# Reading a nanobody interface on an immunity protein 35 domain, one change at a time

The residue to look at first on this target is an asparagine in a loop, a polar spot beside a largely nonpolar patch. The target is the Immunity protein 35 domain-containing protein from an Armatimonadota bacterium, and the binder is a nanobody. Everything below about structure and binding was computed; none of it was measured in an experiment.

Target sequence: MDETSPAVVGPVFRVTVPVTEKAAYDAVAEYLAHRTQHMELVIHQKPEFGLWIYYYQSAKYLRTHDISWALAGNGPILLDVTTGEAFLTGTAEPPAHYIAAYIRSRASKNGAVLGTDTMLGK

Starting nanobody: QVQLQESGGGLVQAGGSLRLSCAASGTISNILGMGWYRQAPGKEREFVATINRVGTTKYADSVKGRFTISRDNAKNTVYLQMNSLKPEDTAVYYCAVFKRDGGHELHIEIYWGQGTQVTVSS

In silico complex, binder last:
């Protein structure tokens, strides 16, 4: 049993379903602005298995390569497109670990989750 | 995975010096930099110093001129020389490693040591 690594933290906010790319991006950007005290960010969305995954980084780090400006432990935000719920990933493992764990946990909880076989079949 | 072994903490009188060490082992390719953070009781963890792959350093304003970060590349070890210590430097000091390991280009992994206590008595 590994209780020290629940898959994700949250939900930390929710977007009204049906989720559009604009509404999701705006909600993620707003959440991150608050959390980073309005740091200028680059945000990149990557879709996977009923999830929109938002990676983010300090724009200044990307321009300068000065690690002192970098966000680290900046696990992506996971947005579940079927529920509109958004979650934070942990920092102890790579993002892929948390993404896979989320997909497994959701399938286990409901059994009737829309698109379950597709999500597990990546 | 990166494992971090910290040492060098302890009790010292104000005005004294300590040197912290942190050795990184495990999967240590693609390390972007290493650094030190600290957390005093009842406060959030705060940045102290970083050093990148090529030796560029950055310091928090509160420690500039008193603390020096350095690195032994052959040993993947980072040091923090702390001089002119003040009671407000009392904290648990954490070693950190920043790494990019083949996932999304915006994500920077961070690995933490277990921390070493520094206590500066007046």
């Amino acid at each position: 049993m590994d209780e020290t690594s629940p898959a994700v933290v949250g939900p930390v906010f929710r977007v009204t379903v049906p989720v559009t790319e604009k509404a999701a991006y705006d909600a993620v950007a707003e959440y991150l602005a608050h959390r980073t005290q309005h740091m200028e960010l680059v945000i990149h969305q990557k879709p996977e298995f009923g999830l929109w995954i938002y990676y983010y980084q300090s724009a200044k780090y990307l321009r300068t390569h000065d690690i002192s400006w970098a966000l680290a432990g900046n696990g992506p935000i996971l947005l579940d497109v079927t529920t509109g719920e958004a979650f934070l990933t942990g920092t102890a493992e790579p993002p892929a670990h948390y993404i896979a764990a989320y997909i497994r946990s959701r399938a286990s909880k409901n059994g009737a989750v829309l698109g379950t076989d597709t999500m597990l079949g990546k | 995975q990166v494992q971090l072994q910290e040492s060098g903490g302890g009790l010292v009188q104000a005005g004294g010096s300590l040197r912290l060490s942190c050795a990184a082992s495990g999967t240590i390719s693609n390390i972007l930099g290493m650094g030190w953070y600290r957390q005093a009781p009842g406060k959030e963890r705060e940045f102290v110093a970083t050093i990148n792959r090529v030796g560029t350093t950055k310091y928090a304003d509160s420690v500039k001129g008193r603390f020096t970060i350095s690195r032994d590349n052959a040993k993947n070890t980072v040091y923090l020389q702390m001089n002119s210590l003040k009671p407000e430097d009392t904290a648990v000091y954490y070693c950190a490693v920043f790494k990019r390991d083949g996932g999304h280009e915006l994500h920077i992994e961070i690995y933490w040591g277990q921390g070493t206590q520094v206590t500066v008595s007046s």

Numbering is sequential along each chain. The asparagine is the target's N74. In the starting model, the binder's L106 and I108 reached it through backbone H-bonds, and the side chain of H107 H-bonded to it as well. Around it, L106 covered the target's V42, H44, Y55, Y56, Q57 and L62, while I108 lay against Y61 and A72. The binder's L32, T50 and F98 met the target's I67. Each step below was compared with the parent sequence, meaning the best design up to that point.

## The center of CDR3, around N74

Step 1 made two changes, K58G in CDR2 and L106H in CDR3. K58 had packed against the target's S68, and L106 had the broad contact described above. The pair was predicted to impair binding, so the parent sequence stayed. G58 only grazed S68, and H106 lost H44, Y55 and Y56 while keeping its backbone H-bonds. A polar imidazole probably suits this greasy patch less well than leucine, though the loss cannot be divided between the two changes.

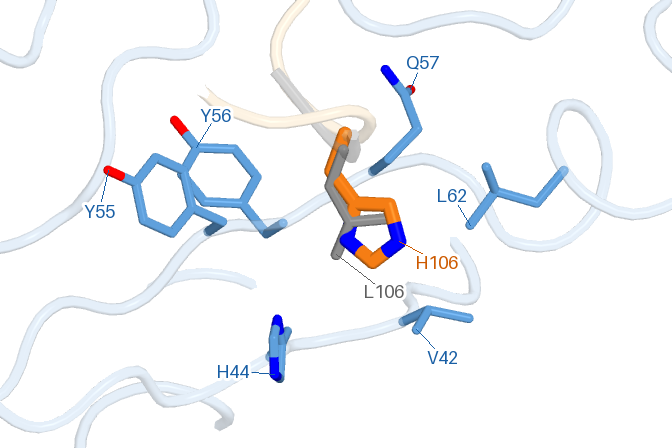
Close-up of L106H, with the old side chain in gray, the new one in orange and target residues including Y55, Y56 and L62 in blue. Here and below, any dashes link polar atoms that lie close in one sampled model; the text follows the consensus of the predictions, so the two can differ.

Step 2 was F98L. F98 sat in CDR3 against the target's I67 and A72. Predicted binding was unchanged, and the parent sequence was kept. L98 touched the same two residues, likely because it is also nonpolar. Nearby, H107 swapped its side-chain H-bonds to N74 for simple packing, at no visible cost.

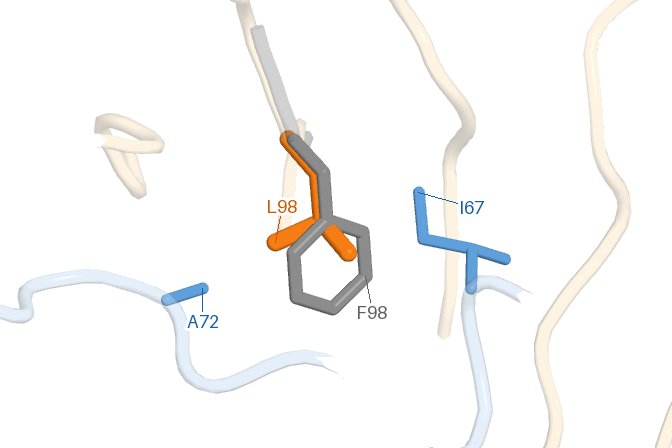
Close-up of F98L beside the target's I67 and A72.

Step 3 was I108L. I108 packed against Y61 and A72 and made backbone H-bonds with G73 and N74. Predicted binding again held level, and I108 stayed in the parent sequence. L108 kept Y61 and the N74 bond but lost A72 and the G73 bond. Its similar size and nonpolar character may explain the tolerance.

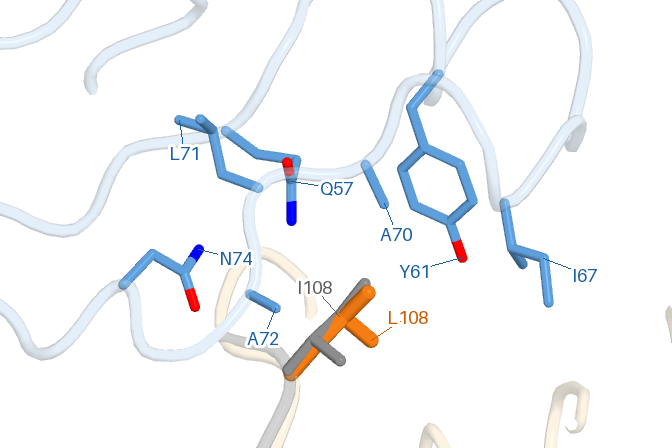
Close-up of I108L, with target residues including Y61, A72 and N74.

Step 4 combined L32I, L106N and I108S. L32, in CDR1, had packed against I67; the other two held the center of CDR3. The set was predicted to impair binding severely and was dropped. The model gave no trustworthy placement, so there are no new contacts to read. Polar side chains at 106 and 108 would be expected to fit poorly against nonpolar neighbors, but the three changes were not separated.

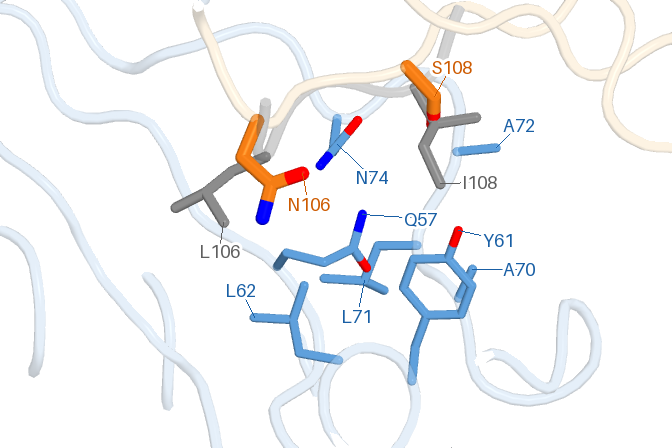
Close-up of L106N and I108S, laid onto the earlier design's pose, near the target's Q57, Y61, A72 and N74.

Step 5 changed the same central pair differently, with L106T and I108G. The parent's leucine and isoleucine still had their original contacts. Predicted binding was greatly reduced, and neither change was carried forward. Once more the complex could not be placed reliably. Both new residues are smaller, which probably left less nonpolar surface to bury.

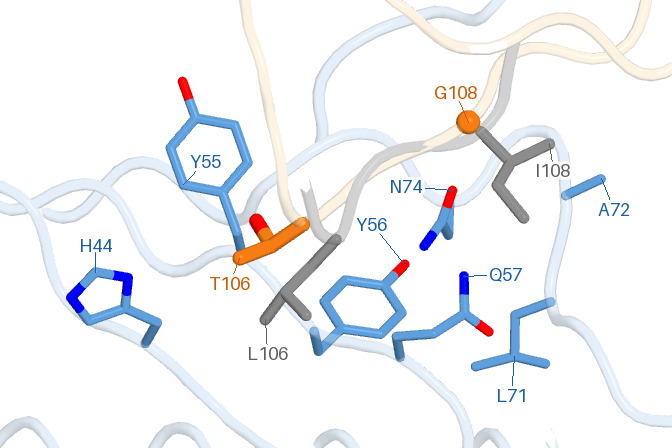
Close-up of L106T and I108G, laid onto the earlier design's pose, near the target's Y55, Y56, Q57 and A72.

Step 6 joined F98Y, L106I and I108T, touching the I67 contact and the central pair together. This too was predicted to impair binding by a wide margin, and the parent sequence stood. Without a dependable model, the contacts explain nothing here, and the blame cannot be assigned to any one change.

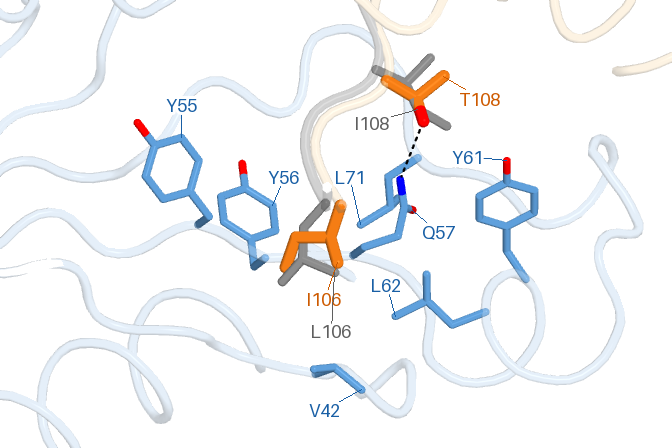
Close-up of L106I and I108T near the target's Y55, Y56, Q57 and Y61.

## CDR2 and the outer part of CDR3

Step 7 paired T50W with H104L. T50 had packed against I67 from CDR2, and H104 against H44 and Y55 from CDR3. Predicted binding was far lower, and both changes were discarded. No reliable arrangement emerged. Tryptophan is much bulkier than threonine and may not have fitted, but H104L could equally be responsible.

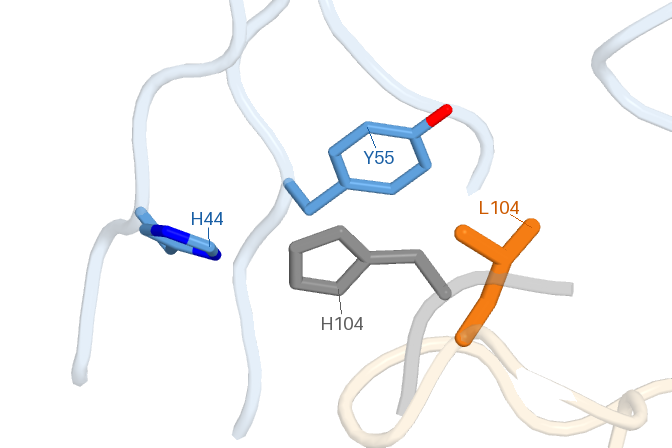
Close-up of H104L near the target's H44 and Y55.

Step 8 returned to F98, still against I67 and A72, with F98M. Predicted binding was unchanged, so phenylalanine remained. M98 kept I67 but let go of A72, and H107 again gave up its H-bonds to N74 for packing. Another nonpolar side chain seems to have been enough here.

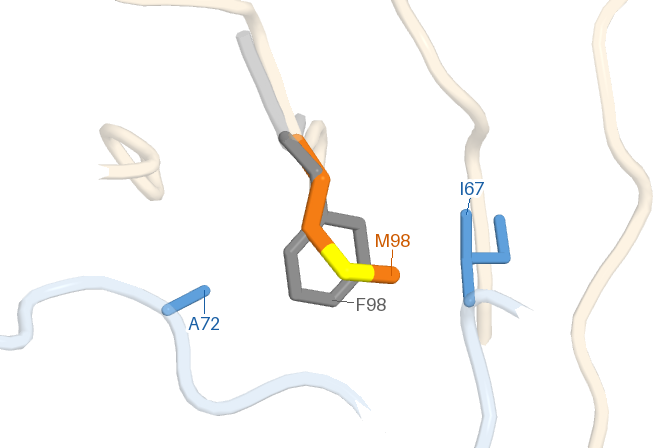
Close-up of F98M beside the target's I67 and A72.

## The end of CDR3, facing E3 and the T91–P95 loop

Step 9 made E109Q and I110R together. E109 had only brushed P94, and I110 had packed against A72. The pair was predicted to improve binding and became the new parent sequence. The side chain of Q109 H-bonded to the backbone of T91, R110 still covered A72, and the binder's D101 now touched P94. Removing a negative charge and adding a positive one probably suits a surface that carries E3 and E93, though the two changes share the credit.

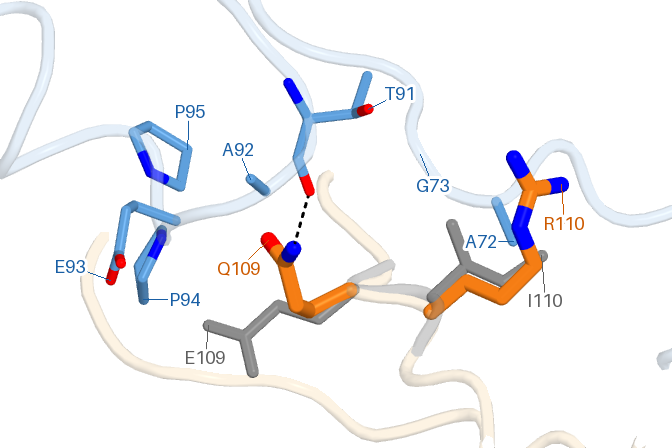
Close-up of I110R and E109Q near the target's A72, T91, E93 and P94.

Step 10 tried I108V on this new parent, where I108 still held Y61, A72, G73 and N74. Predicted binding stayed the same, and the change was not kept. V108 lost Y61 but retained A72 and both backbone H-bonds. Valine is only slightly smaller and just as nonpolar, which may be why little shifted.

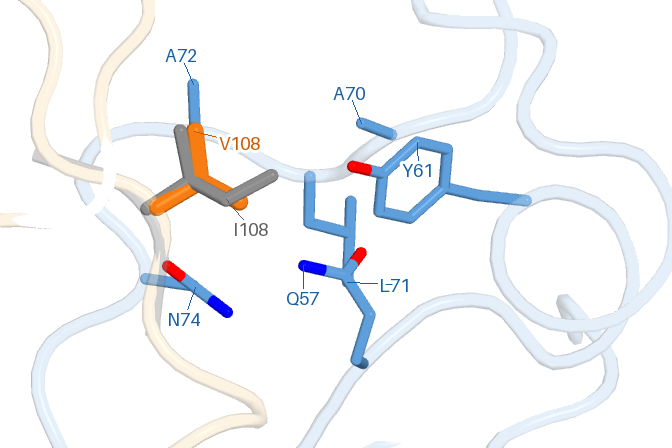
Close-up of I108V, with target residues including Y61, A72 and N74.

Step 11 was H107Y. H107 H-bonded to N74 through its side chain and packed against P95. Predicted binding did not move, and histidine stayed. Y107 lost those H-bonds but packed against G73, N74, G75 and P95; T50 gained I67, while D101 left P94. The larger aromatic surface may have offset the lost H-bonds.

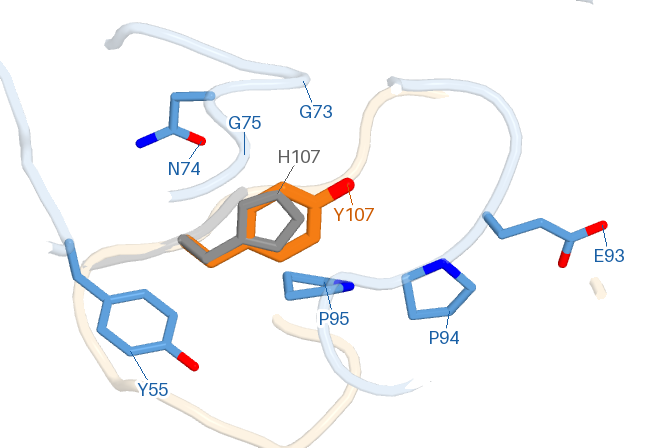
Close-up of H107Y, with target residues including G73, N74, G75 and P95.

Step 12 combined V54D, G103M and I108V. V54 and G103 had no steady target contact, and I108 had its usual ones. The trio was predicted to improve binding, and all three changes entered the parent sequence. M103 packed against P95 and A96, while D54 still touched nothing steadily. F47 reached S68, T50 reached I67, and N52 H-bonded to the backbone of I67; H107 lost its H-bonds and D101 left P94. I108V had been neutral alone on this same parent, so the gain probably needed V54D, G103M or both. Methionine's nonpolar surface is a plausible contributor.

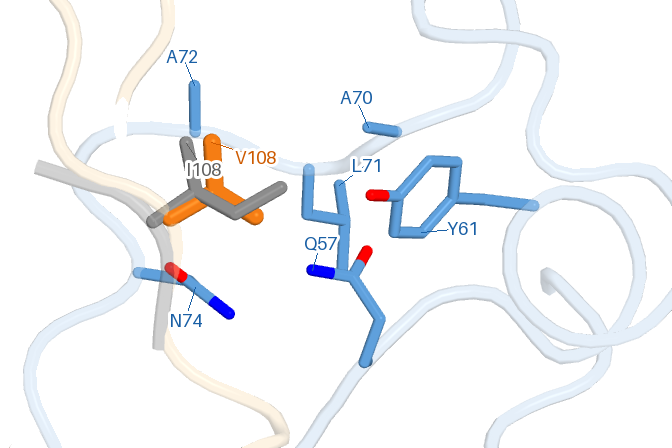
Close-up of I108V, with target residues including Y61, A72 and N74.

Step 13 was H107T. By now H107 only packed against N74 and P95. The change was predicted to improve binding and was carried forward. T107 packed against T91, M103 moved onto T91 and P94, and R110 formed a salt bridge with E3. The smaller threonine may have made room for its neighbors to settle.

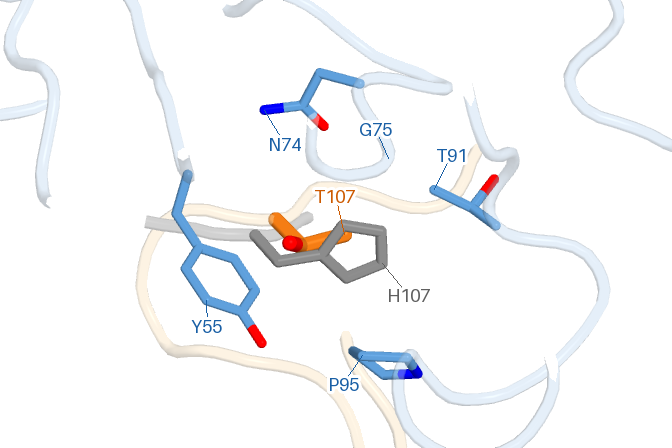
Close-up of H107T, with target residues including N74, T91 and P95.

## CDR2 beside D66, I67 and S68

Step 14 was N52S. N52 packed against D66, and its side chain H-bonded to the backbone of I67. Predicted binding was unchanged, and asparagine was retained. S52 kept the H-bond, as its small hydroxyl allows, but lost D66; L32 also drew away from I67.

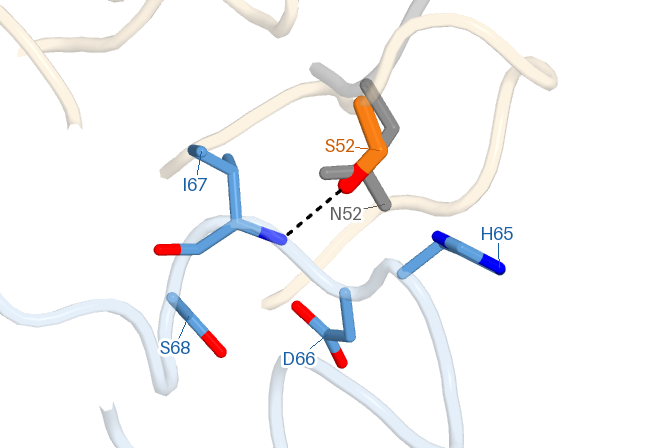
Close-up of N52S near the target's D66, I67 and S68.

Step 15 joined K58F, Q109N and R110H. K58 packed against S68, Q109 H-bonded to the backbone of T91, and R110 held E3 and A72. The set was predicted to impair binding severely, so the parent sequence stayed. F58 moved onto H65 and D66, N109 kept its T91 bond and added another, and H110 kept A72 but not E3. Histidine carries less positive charge than arginine, a likely part of the loss, though K58F and Q109N were changed too.

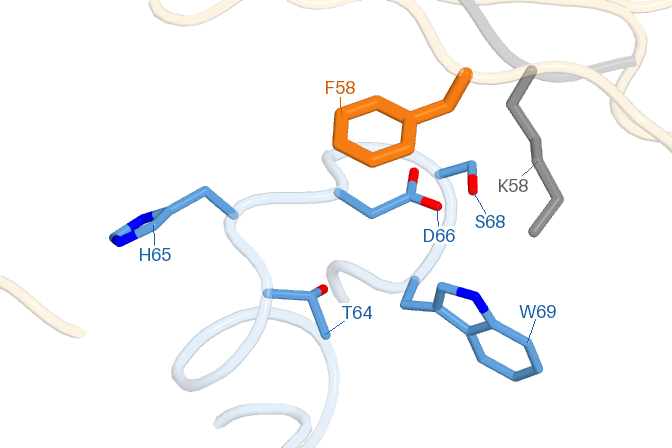
Close-up of K58F, with target residues including H65, D66 and S68.

## CDR3 once more, with its CDR1 and CDR2 neighbors

Step 16 paired M103D with T107I. M103 lay on T91 and P94, and T107 on T91. Predicted binding was reduced, and neither change was kept. D103 touched P95 instead, I107 spread over Y55, T91 and P95, and the R110 salt bridge with E3 disappeared. A charged side chain probably gains less than methionine from packing against proline, but the pair was not split.

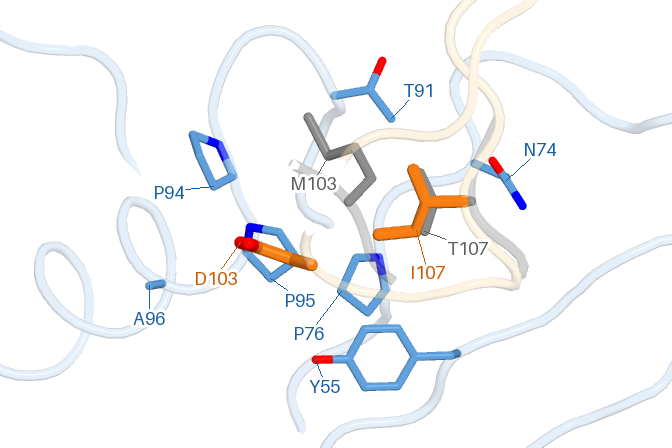
Close-up of T107I and M103D, with target residues including Y55, T91, P94 and P95.

Step 17 combined N52D and V108S. N52 held D66 and I67, and V108 held Y61, A72, G73 and N74. The pair was predicted to impair binding greatly and was rejected. No credible model of the complex was available. An aspartate beside the target's D66 would be expected to repel it, but V108S may matter as much.

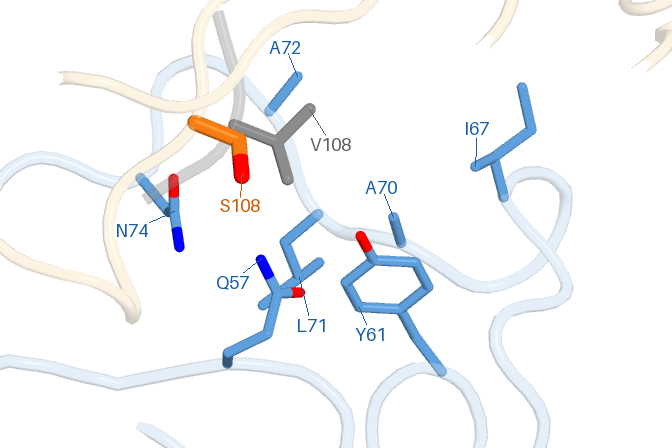
Close-up of V108S, with target residues including Y61, A72 and N74.

Step 18 made L32I, H104N and L106I. L32 packed against I67, H104 against Y55, and L106 against H44, Y55, Y56, Q57 and L62. Predicted binding was far weaker, and the parent sequence was left as it was. I32 kept I67, N104 hardly met Y55, and I106 lost H44 and L62 but kept its backbone H-bonds. M103 also left T91 and P94. Trading an aromatic ring for a small polar group beside Y55 may have hurt, with L106I a second suspect.

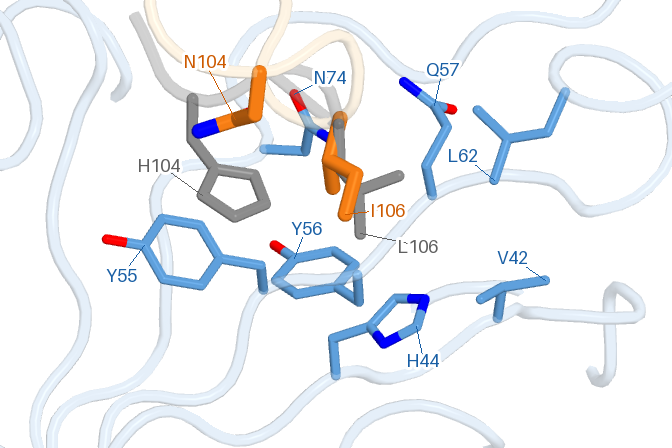
Close-up of L106I and H104N, with target residues including H44, Y55, Y56 and L62.

## The final design and what this target wants

The best design was the one reached at step 13, carrying V54D, G103M, H107T, I108V, E109Q and I110R. It was predicted to bind far better than the starting nanobody.

Final nanobody: QVQLQESGGGLVQAGGSLRLSCAASGTISNILGMGWYRQAPGKEREFVATINRDGTTKYADSVKGRFTISRDNAKNTVYLQMNSLKPEDTAVYYCAVFKRDGMHELTVQRYWGQGTQVTVSS

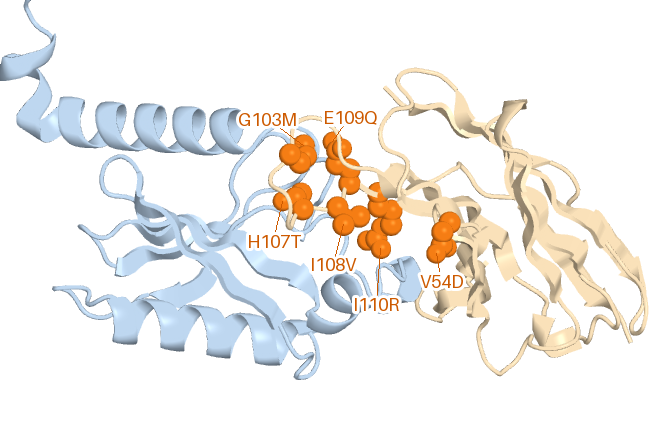
The whole final complex, with the target in pale blue, the binder in pale orange and the side chains that differ from the start as orange spheres.

The predictions favor a nonpolar center in CDR3. Leucine at 106 covered the most target surface, and every set that replaced it scored worse, although it was never changed alone. Position 108 accepted isoleucine, leucine or valine; serine, glycine and threonine appeared only in sets that failed. Position 98 needed a nonpolar side chain, and phenylalanine, leucine and methionine served equally.

Toward E3 and T91, the predictions favor a neutral H-bonding glutamine at 109 and a positive arginine at 110, which arrived as a pair. At 107 a small threonine did best, and the histidine's H-bonds to N74 were repeatedly lost without a predicted penalty. Methionine at 103 came with a gain, and aspartate there with a loss, neither in isolation.

In CDR2, position 52 wants a small side chain that can H-bond to the backbone of I67, either asparagine or serine. Keeping T50, K58, L32 and H104 is the cautious choice, since their replacements were tried only in losing combinations. The main things to avoid are polar or shrunken residues at the center of CDR3, and several changes there at once.